# Side-chain substitutions in a minibinder against an ECF sigma factor

The target is an RNA polymerase sigma-70 factor of the ECF subfamily, from Chitinophaga.

Target sequence: MHQIAAIRSGSFAVFEEVYYQFHEKLYYYFLKRTTAADVAEELVQLTFIKLWRYRSSLNEELPLSQQLFRIARTTLIDVLRRKAQQRSVSLPNHWLPETEDTTAAREERETLHLVRQAIETLPPGRKKIFQYRIDGFSNREIAARLSLSVKTVENQLNRAIKQLREVL

Starting binder: GITQEDVIEAERTVKRLFKKYGITTHDQGRALWKWLFKSVRSSAKSKGLNEKEVRAFTSLYFRMFLKEYLKLS

Here is the predicted structure of the unmutated complex.
């Protein structure tokens, strides 16, 4: 509660405390959904950049963790949507440090494309359940919306994650 | 893990890059970070560090990046 007020007012020290408090939890949240360590870490970083950039919009009446994971879900969805549309959003090369484009950088771009492709290979029903989960709905909420048991939702999510891991 | 020398070098490197490339906007800062993140990660992996150790280094550099990035208006 006091953390939100301090972050809203621009306290870097409190923001850094929040980063260390949550970055591992966010990392595993993204890793479970993307199955690529570098992609998961990049999403954690983007989530915290957004937290700071939009800190004036934080609601002091809601738990910080709830708002942080809402930003995380939105960040993941935005990245996946951009990849699905095959749009490139990057700065011109002349703004980057003078270095050759590396094999690792090319492989990372290819990996993100493969993640998008893999999601499109999911059966329609499983894809829909996975997409609700990305949007931050609980298993109970997904079950209620789709008229399924919670166990069925859990099984479908586990199958989606397994299928995505096997393709990637 | 992370040594005092690692902290000093990370801070010096980030500040040098912000100055060298004239980073003044959030978009420029994000592009710099995207490249730096990959470079730090690649360097750590080439030294045989495991994923947890790699994240310790990338988190260090991200912290130093944020110090400069948050100064942008």

Every structure here is computed, and every verdict on binding comes from a prediction, not a measurement.

## Candidate 1: W35Y

Binder W35, on helix 2, lies against target P97 and hydrogen-bonds to target T99. With tyrosine in its place, predicted affinity is about the same, and the starting design remains the parent.

Y35 finds no steady partner, and the binder shifts on the target. The tryptophan's contacts appear dispensable, though the movement makes this position hard to judge alone.

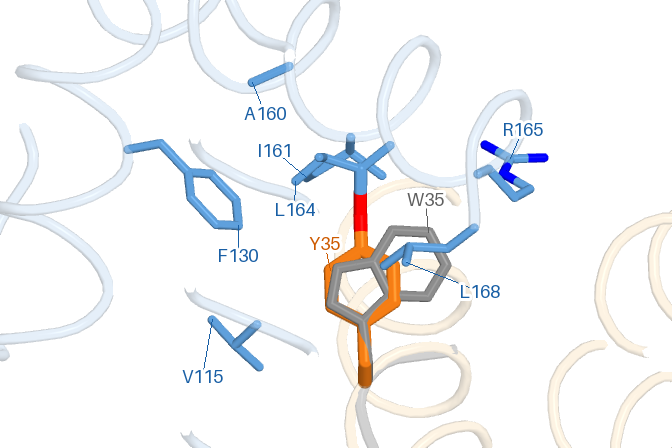
W35Y, with the old binder overlaid on the new pose, showing the old side chain in gray, the new one in orange and target residues including F130, I161 and L164 in blue. Only one of the repeated predictions is pictured each time, with dashes for its possible hydrogen bonds; the text counts only contacts that most of the models share.

## Candidate 2: L70A

On binder helix 3, L70 touches the target's aromatic F12 and W52. Shortening it to alanine brings a large predicted gain, and this candidate becomes the parent.

A70 still reaches both rings. Nearby, binder F65 now meets target I49 and binder Y69 meets target W52, while binder R55 and R63 lose links to target E24 and E16, respectively. A methyl group probably lets the helix settle against this surface in a way that leucine's bulk hinders.

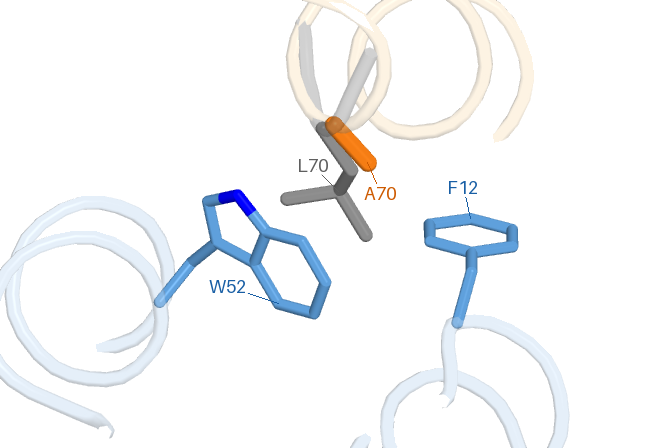
L70A beside target F12 and W52, with the old binder overlaid on the new pose.

## Candidate 3: Y69Q

Binder Y69 rests against target I49, W52 and R53. Changed to glutamine, it gives a candidate that comes out behind in the prediction, so tyrosine stays.

Q69 makes no lasting contact, and binder H26 also loses touch with target R53. A flexible, polar amide is probably a poor replacement for a broad ring over this largely nonpolar patch.

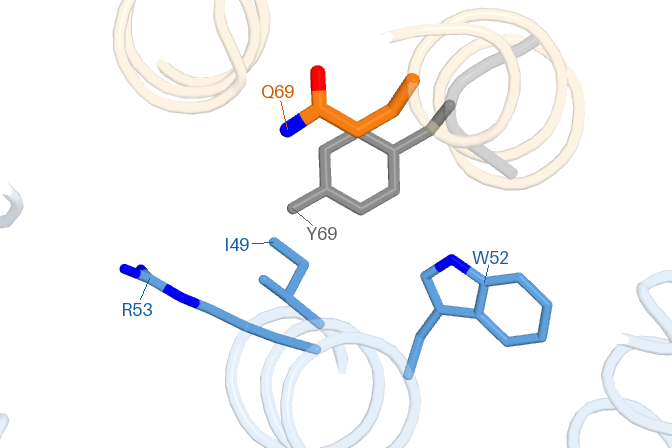
Y69Q with target I49, W52 and R53.

## Candidate 4: F37Q

Glutamine next replaces F37 of binder helix 2, whose ring lies across target E41, E42 and Q45. The predicted loss is large, and the parent is unchanged.

Q37 only grazes target Q45. Binder R55 and T58 both lose their contact with target E41, and R55 loses a hydrogen bond to target Y28. Polar residues need not favor a polar partner: glutamate and glutamine have nonpolar carbon stems, which the ring probably covers.

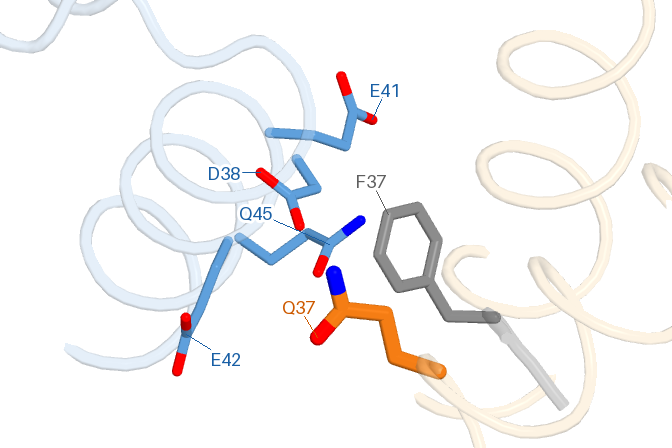
F37Q among target D38, E41, E42 and Q45.

## Candidate 5: A70G

Glycine removes the methyl group with which binder A70 touches target F12 and W52. The candidate is inferior by the score, and alanine is retained.

G70 merely brushes W52, and contacts gained elsewhere, including a salt bridge from binder R55 to target E24, do not compensate. With alanine ranking above both leucine and glycine, the site seems to suit a small side chain. Glycine's flexibility may also weaken the helix.

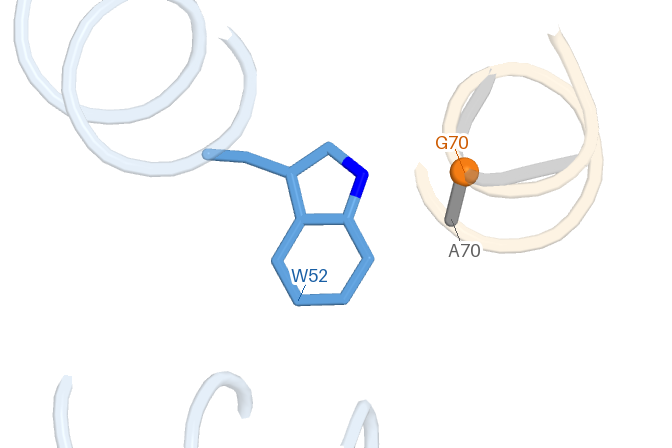
A70G next to target W52, with the old binder overlaid on the new pose.

## Candidate 6: W33H

Binder W33, on helix 2, leans on target Q45 and forms a hydrogen bond with it. The histidine version comes out ahead in the prediction and becomes the parent, carrying L70A with it.

H33 keeps the hydrogen bond and adds contacts with target L46 and I49. The pose changes, and binder T58 gains a backbone hydrogen bond with target Q45, while binder R30 moves from beside target R53 to beside target R82. The smaller ring may fit the target helix more snugly while still supplying a polar nitrogen.

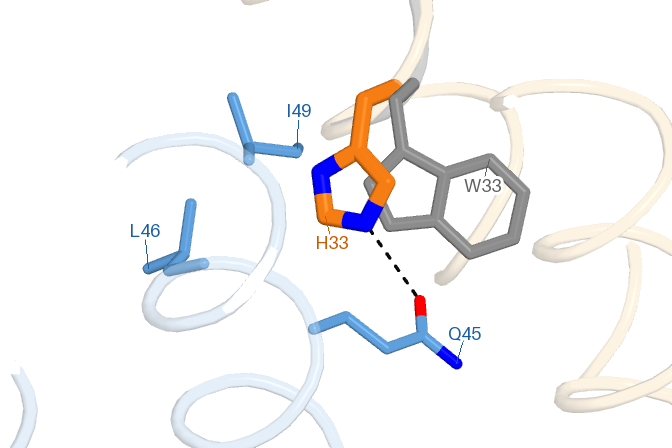
W33H with target Q45, L46 and I49, with the old binder overlaid on the new pose.

## Candidate 7: S59L

S59 on binder helix 3 hydrogen-bonds to target Y19. When leucine takes its place, predicted affinity is lower, so serine is kept.

L59 makes nonpolar contact with target Y19 and Y20, but the binder moves, and its T58 loses hydrogen bonds to target E41 and Q45. The added bulk plausibly disturbs the neighboring polar contacts by more than it repays.

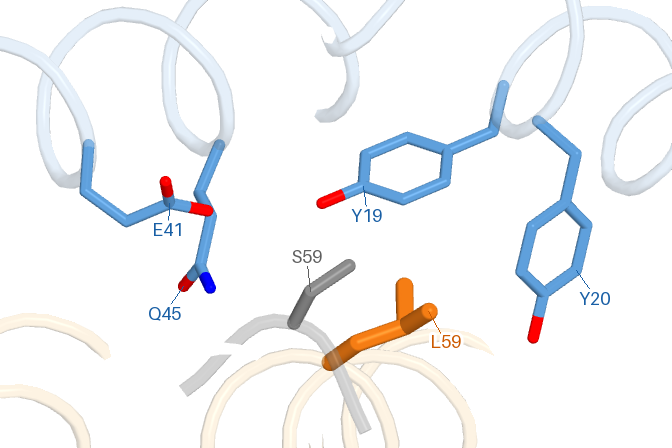
S59L amid target Y19, Y20, E41 and Q45.

## Candidate 8: F37Y

In the current parent, binder F37 spans target D38, E41, E42 and Q45. Tyrosine, which adds a hydroxyl, comes out level in the prediction and is not carried forward.

Y37 still covers E41, E42 and Q45 and hydrogen-bonds to the backbone of D38. Target E41 trades a hydrogen bond with binder T58 for a salt bridge with binder R55. Set beside F37Q, this suggests that the ring is what matters, and that an extra hydrogen bond need not add anything.

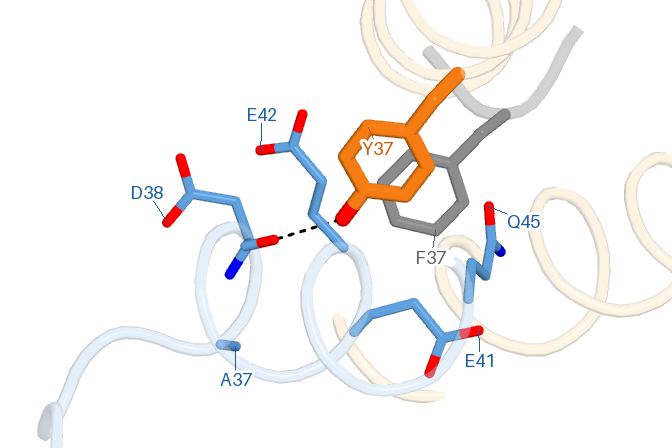
F37Y with target A37, D38, E41, E42 and Q45.

## Candidate 9: F62M

Binder F62, on helix 3, sits among target Y19, Q45, F48 and I49. Methionine makes the candidate far inferior by the score, and the parent stands.

The prediction cannot place this binder reliably, so there are no new contacts to interpret. One possibility is that a slender, flexible chain cannot fill the space of a rigid ring.

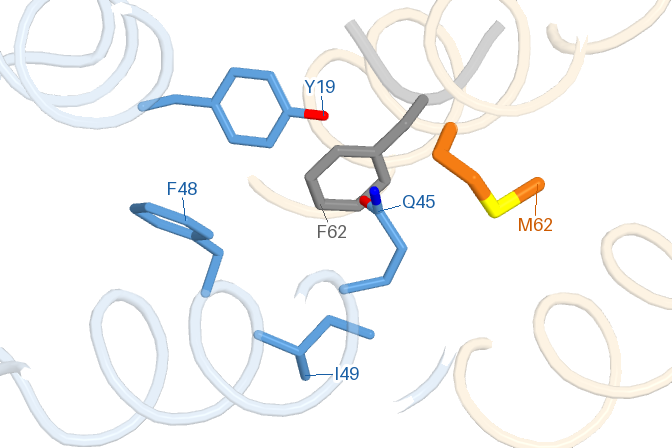
F62M with target Y19, Q45, F48 and I49.

## Candidate 10: R55N

From helix 3, binder R55 forms a salt bridge with target E24 and lies along target Y27 and E41. Substituting asparagine gives a predicted loss, so arginine remains.

N55 scarcely reaches Y27 and E41, the salt bridge is gone, and binder T58 loses its hydrogen bond to target E41. This acidic patch probably favors both length and positive charge, though the substitution removes the two together.

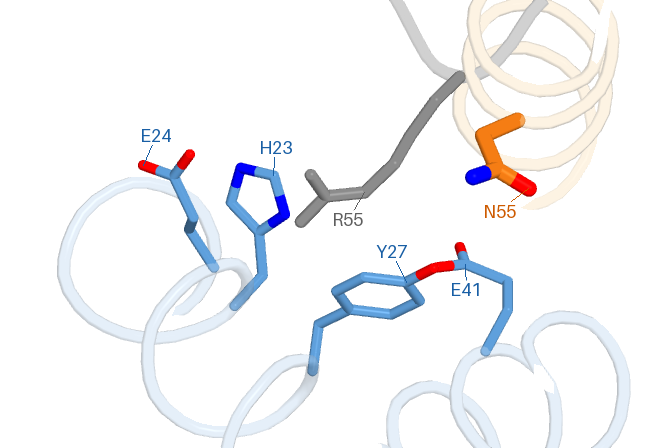
R55N near target H23, E24, Y27 and E41.

## Candidate 11: F62L

Leucine now replaces binder F62 in the site lined by target Y19, Q45, F48 and I49. Predicted affinity is much lower, and phenylalanine stays.

L62 touches Y19, Q45 and I49 but misses F48. Among other rearrangements, binder D27 loses its salt bridge to target R53. Since methionine also fares badly, hydrophobicity alone seems insufficient, and the ring's size and flat shape probably count.

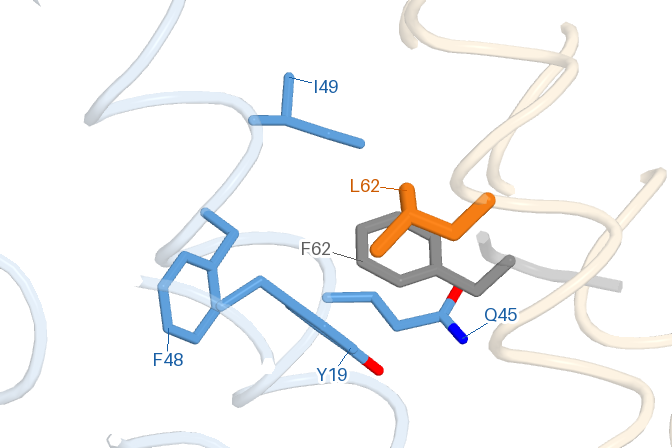
F62L surrounded by target Y19, Q45, F48 and I49.

## Candidate 12: L66V

Binder L66, a helical turn beyond F62, contacts target F12 and F15. The valine candidate comes out behind in the prediction and is set aside.

V66 touches the same rings, so the local contacts do not explain the result. Valine is shorter and, being branched next to the backbone, less suited to a helix, and either feature could contribute.

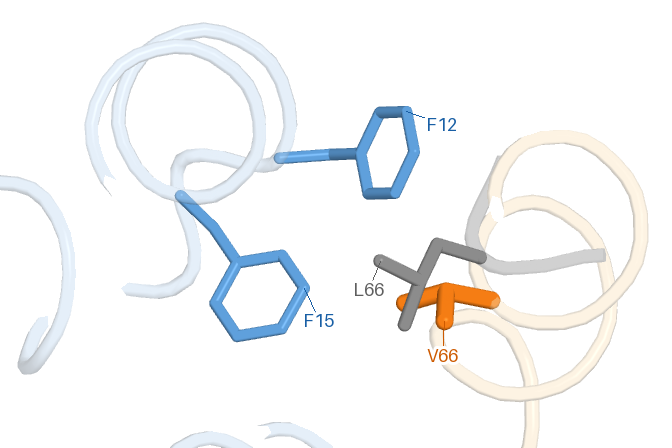
L66V against target F12 and F15.

## Candidate 13: K38V

Binder K38, on helix 2, has no consistent contact with the target. Exchanging it for valine yields neither a predicted gain nor a loss, and the parent keeps lysine.

In a shifted pose, V38 meets target I134, while binder K20, T25 and A31 reach target L168, E107 and T111, respectively. New contacts in a model do not by themselves imply higher predicted affinity.

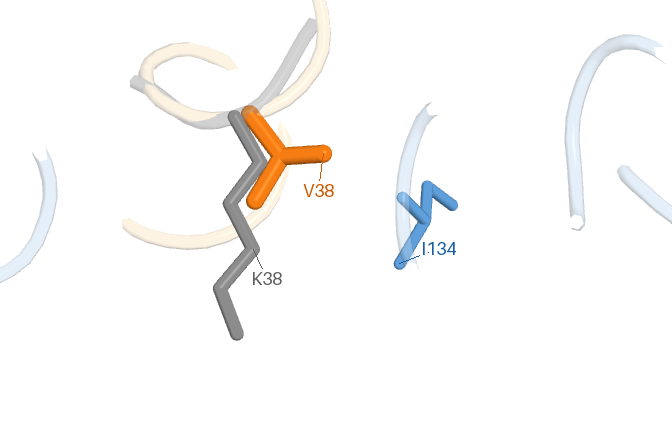
K38V beside target I134, with the old binder overlaid on the new pose.

## Candidate 14: R30E

R30 on binder helix 2 touches target L46 and lies close to target R82, another positive residue. Glutamate reverses the charge. The candidate is superior by the score and becomes the parent, adding R30E to L70A and W33H.

E30 lies against target I49 and R53 and forms a salt bridge with the latter. Target E41 also gains a salt bridge with binder R55 and loses its hydrogen bond with binder T58. The likely benefit is that attraction replaces repulsion at position 30.

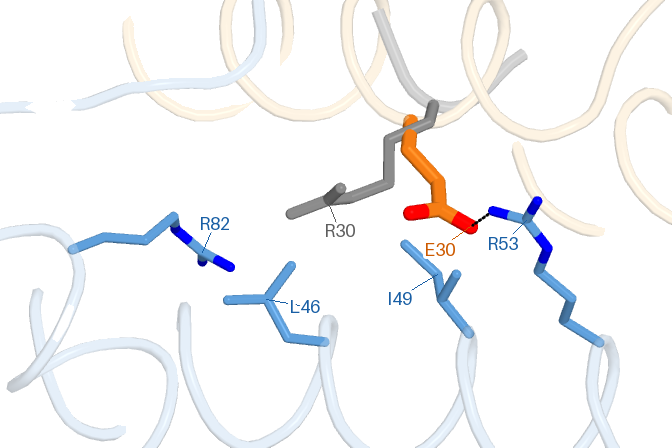
R30E with target L46, I49, R53 and R82.

## Candidate 15: H26Q

Binder H26, on helix 2, rests against target R53. With glutamine there, predicted affinity is essentially unchanged, and the parent is retained.

Q26 keeps that contact and adds a hydrogen bond to R53. The pose shifts, and target E41 regains its hydrogen bond with binder T58 while losing the salt bridge with binder R55. These exchanges may roughly cancel.

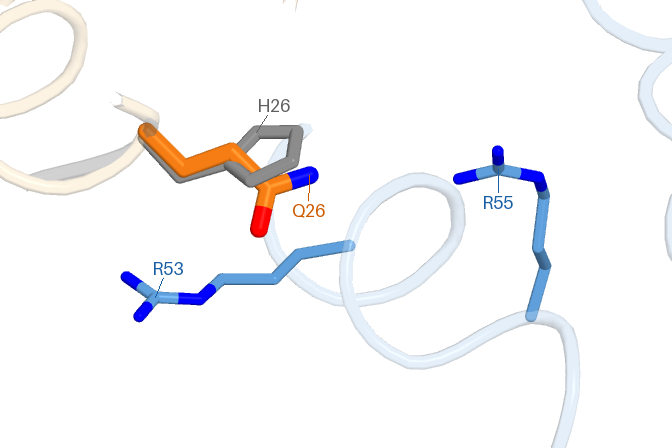
H26Q with the target's R53 and R55, with the old binder overlaid on the new pose.

## The design with R30E, W33H and L70A

The best design of the series carries R30E, W33H and L70A. It comes out far ahead of the starting binder in the prediction, and its interface is modelled with confidence.

Final binder: GITQEDVIEAERTVKRLFKKYGITTHDQGEALHKWLFKSVRSSAKSKGLNEKEVRAFTSLYFRMFLKEYAKLS

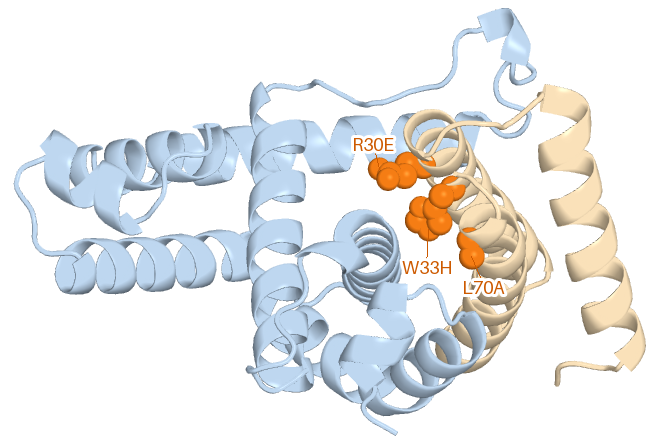
The whole final complex, with the target in pale blue, the binder in pale orange and the substituted side chains E30, H33 and A70 as orange spheres.

## What this target wants from a binder

The predictions favor a binder whose helix 3 presents closely fitted nonpolar side chains. They prefer phenylalanine at 62 among target Y19, Q45, F48 and I49, leucine at 66 against target F12 and F15, and tyrosine at 69 over target I49 and W52. At 70, beside target F12 and W52, they prefer the small alanine. Earlier in that helix, they favor a long, positive residue at 55 for target E24 and E41, and a small polar one at 59.

On binder helix 2, they favor an aromatic ring at 37 across target E41, E42 and Q45, histidine at 33 to hydrogen-bond with target Q45, and a negative charge at 30 facing target R53. Binder positions 26, 35 and 38 each tolerate the one alternative tried.

The predictions argue against removing the binder's rings at 37 and 62 above all, and also the one at 69. They likewise disfavor shortening 55 or 66, leucine's bulk at 59 or 70, glycine at 70, and a positive charge at 30 near the target's arginines.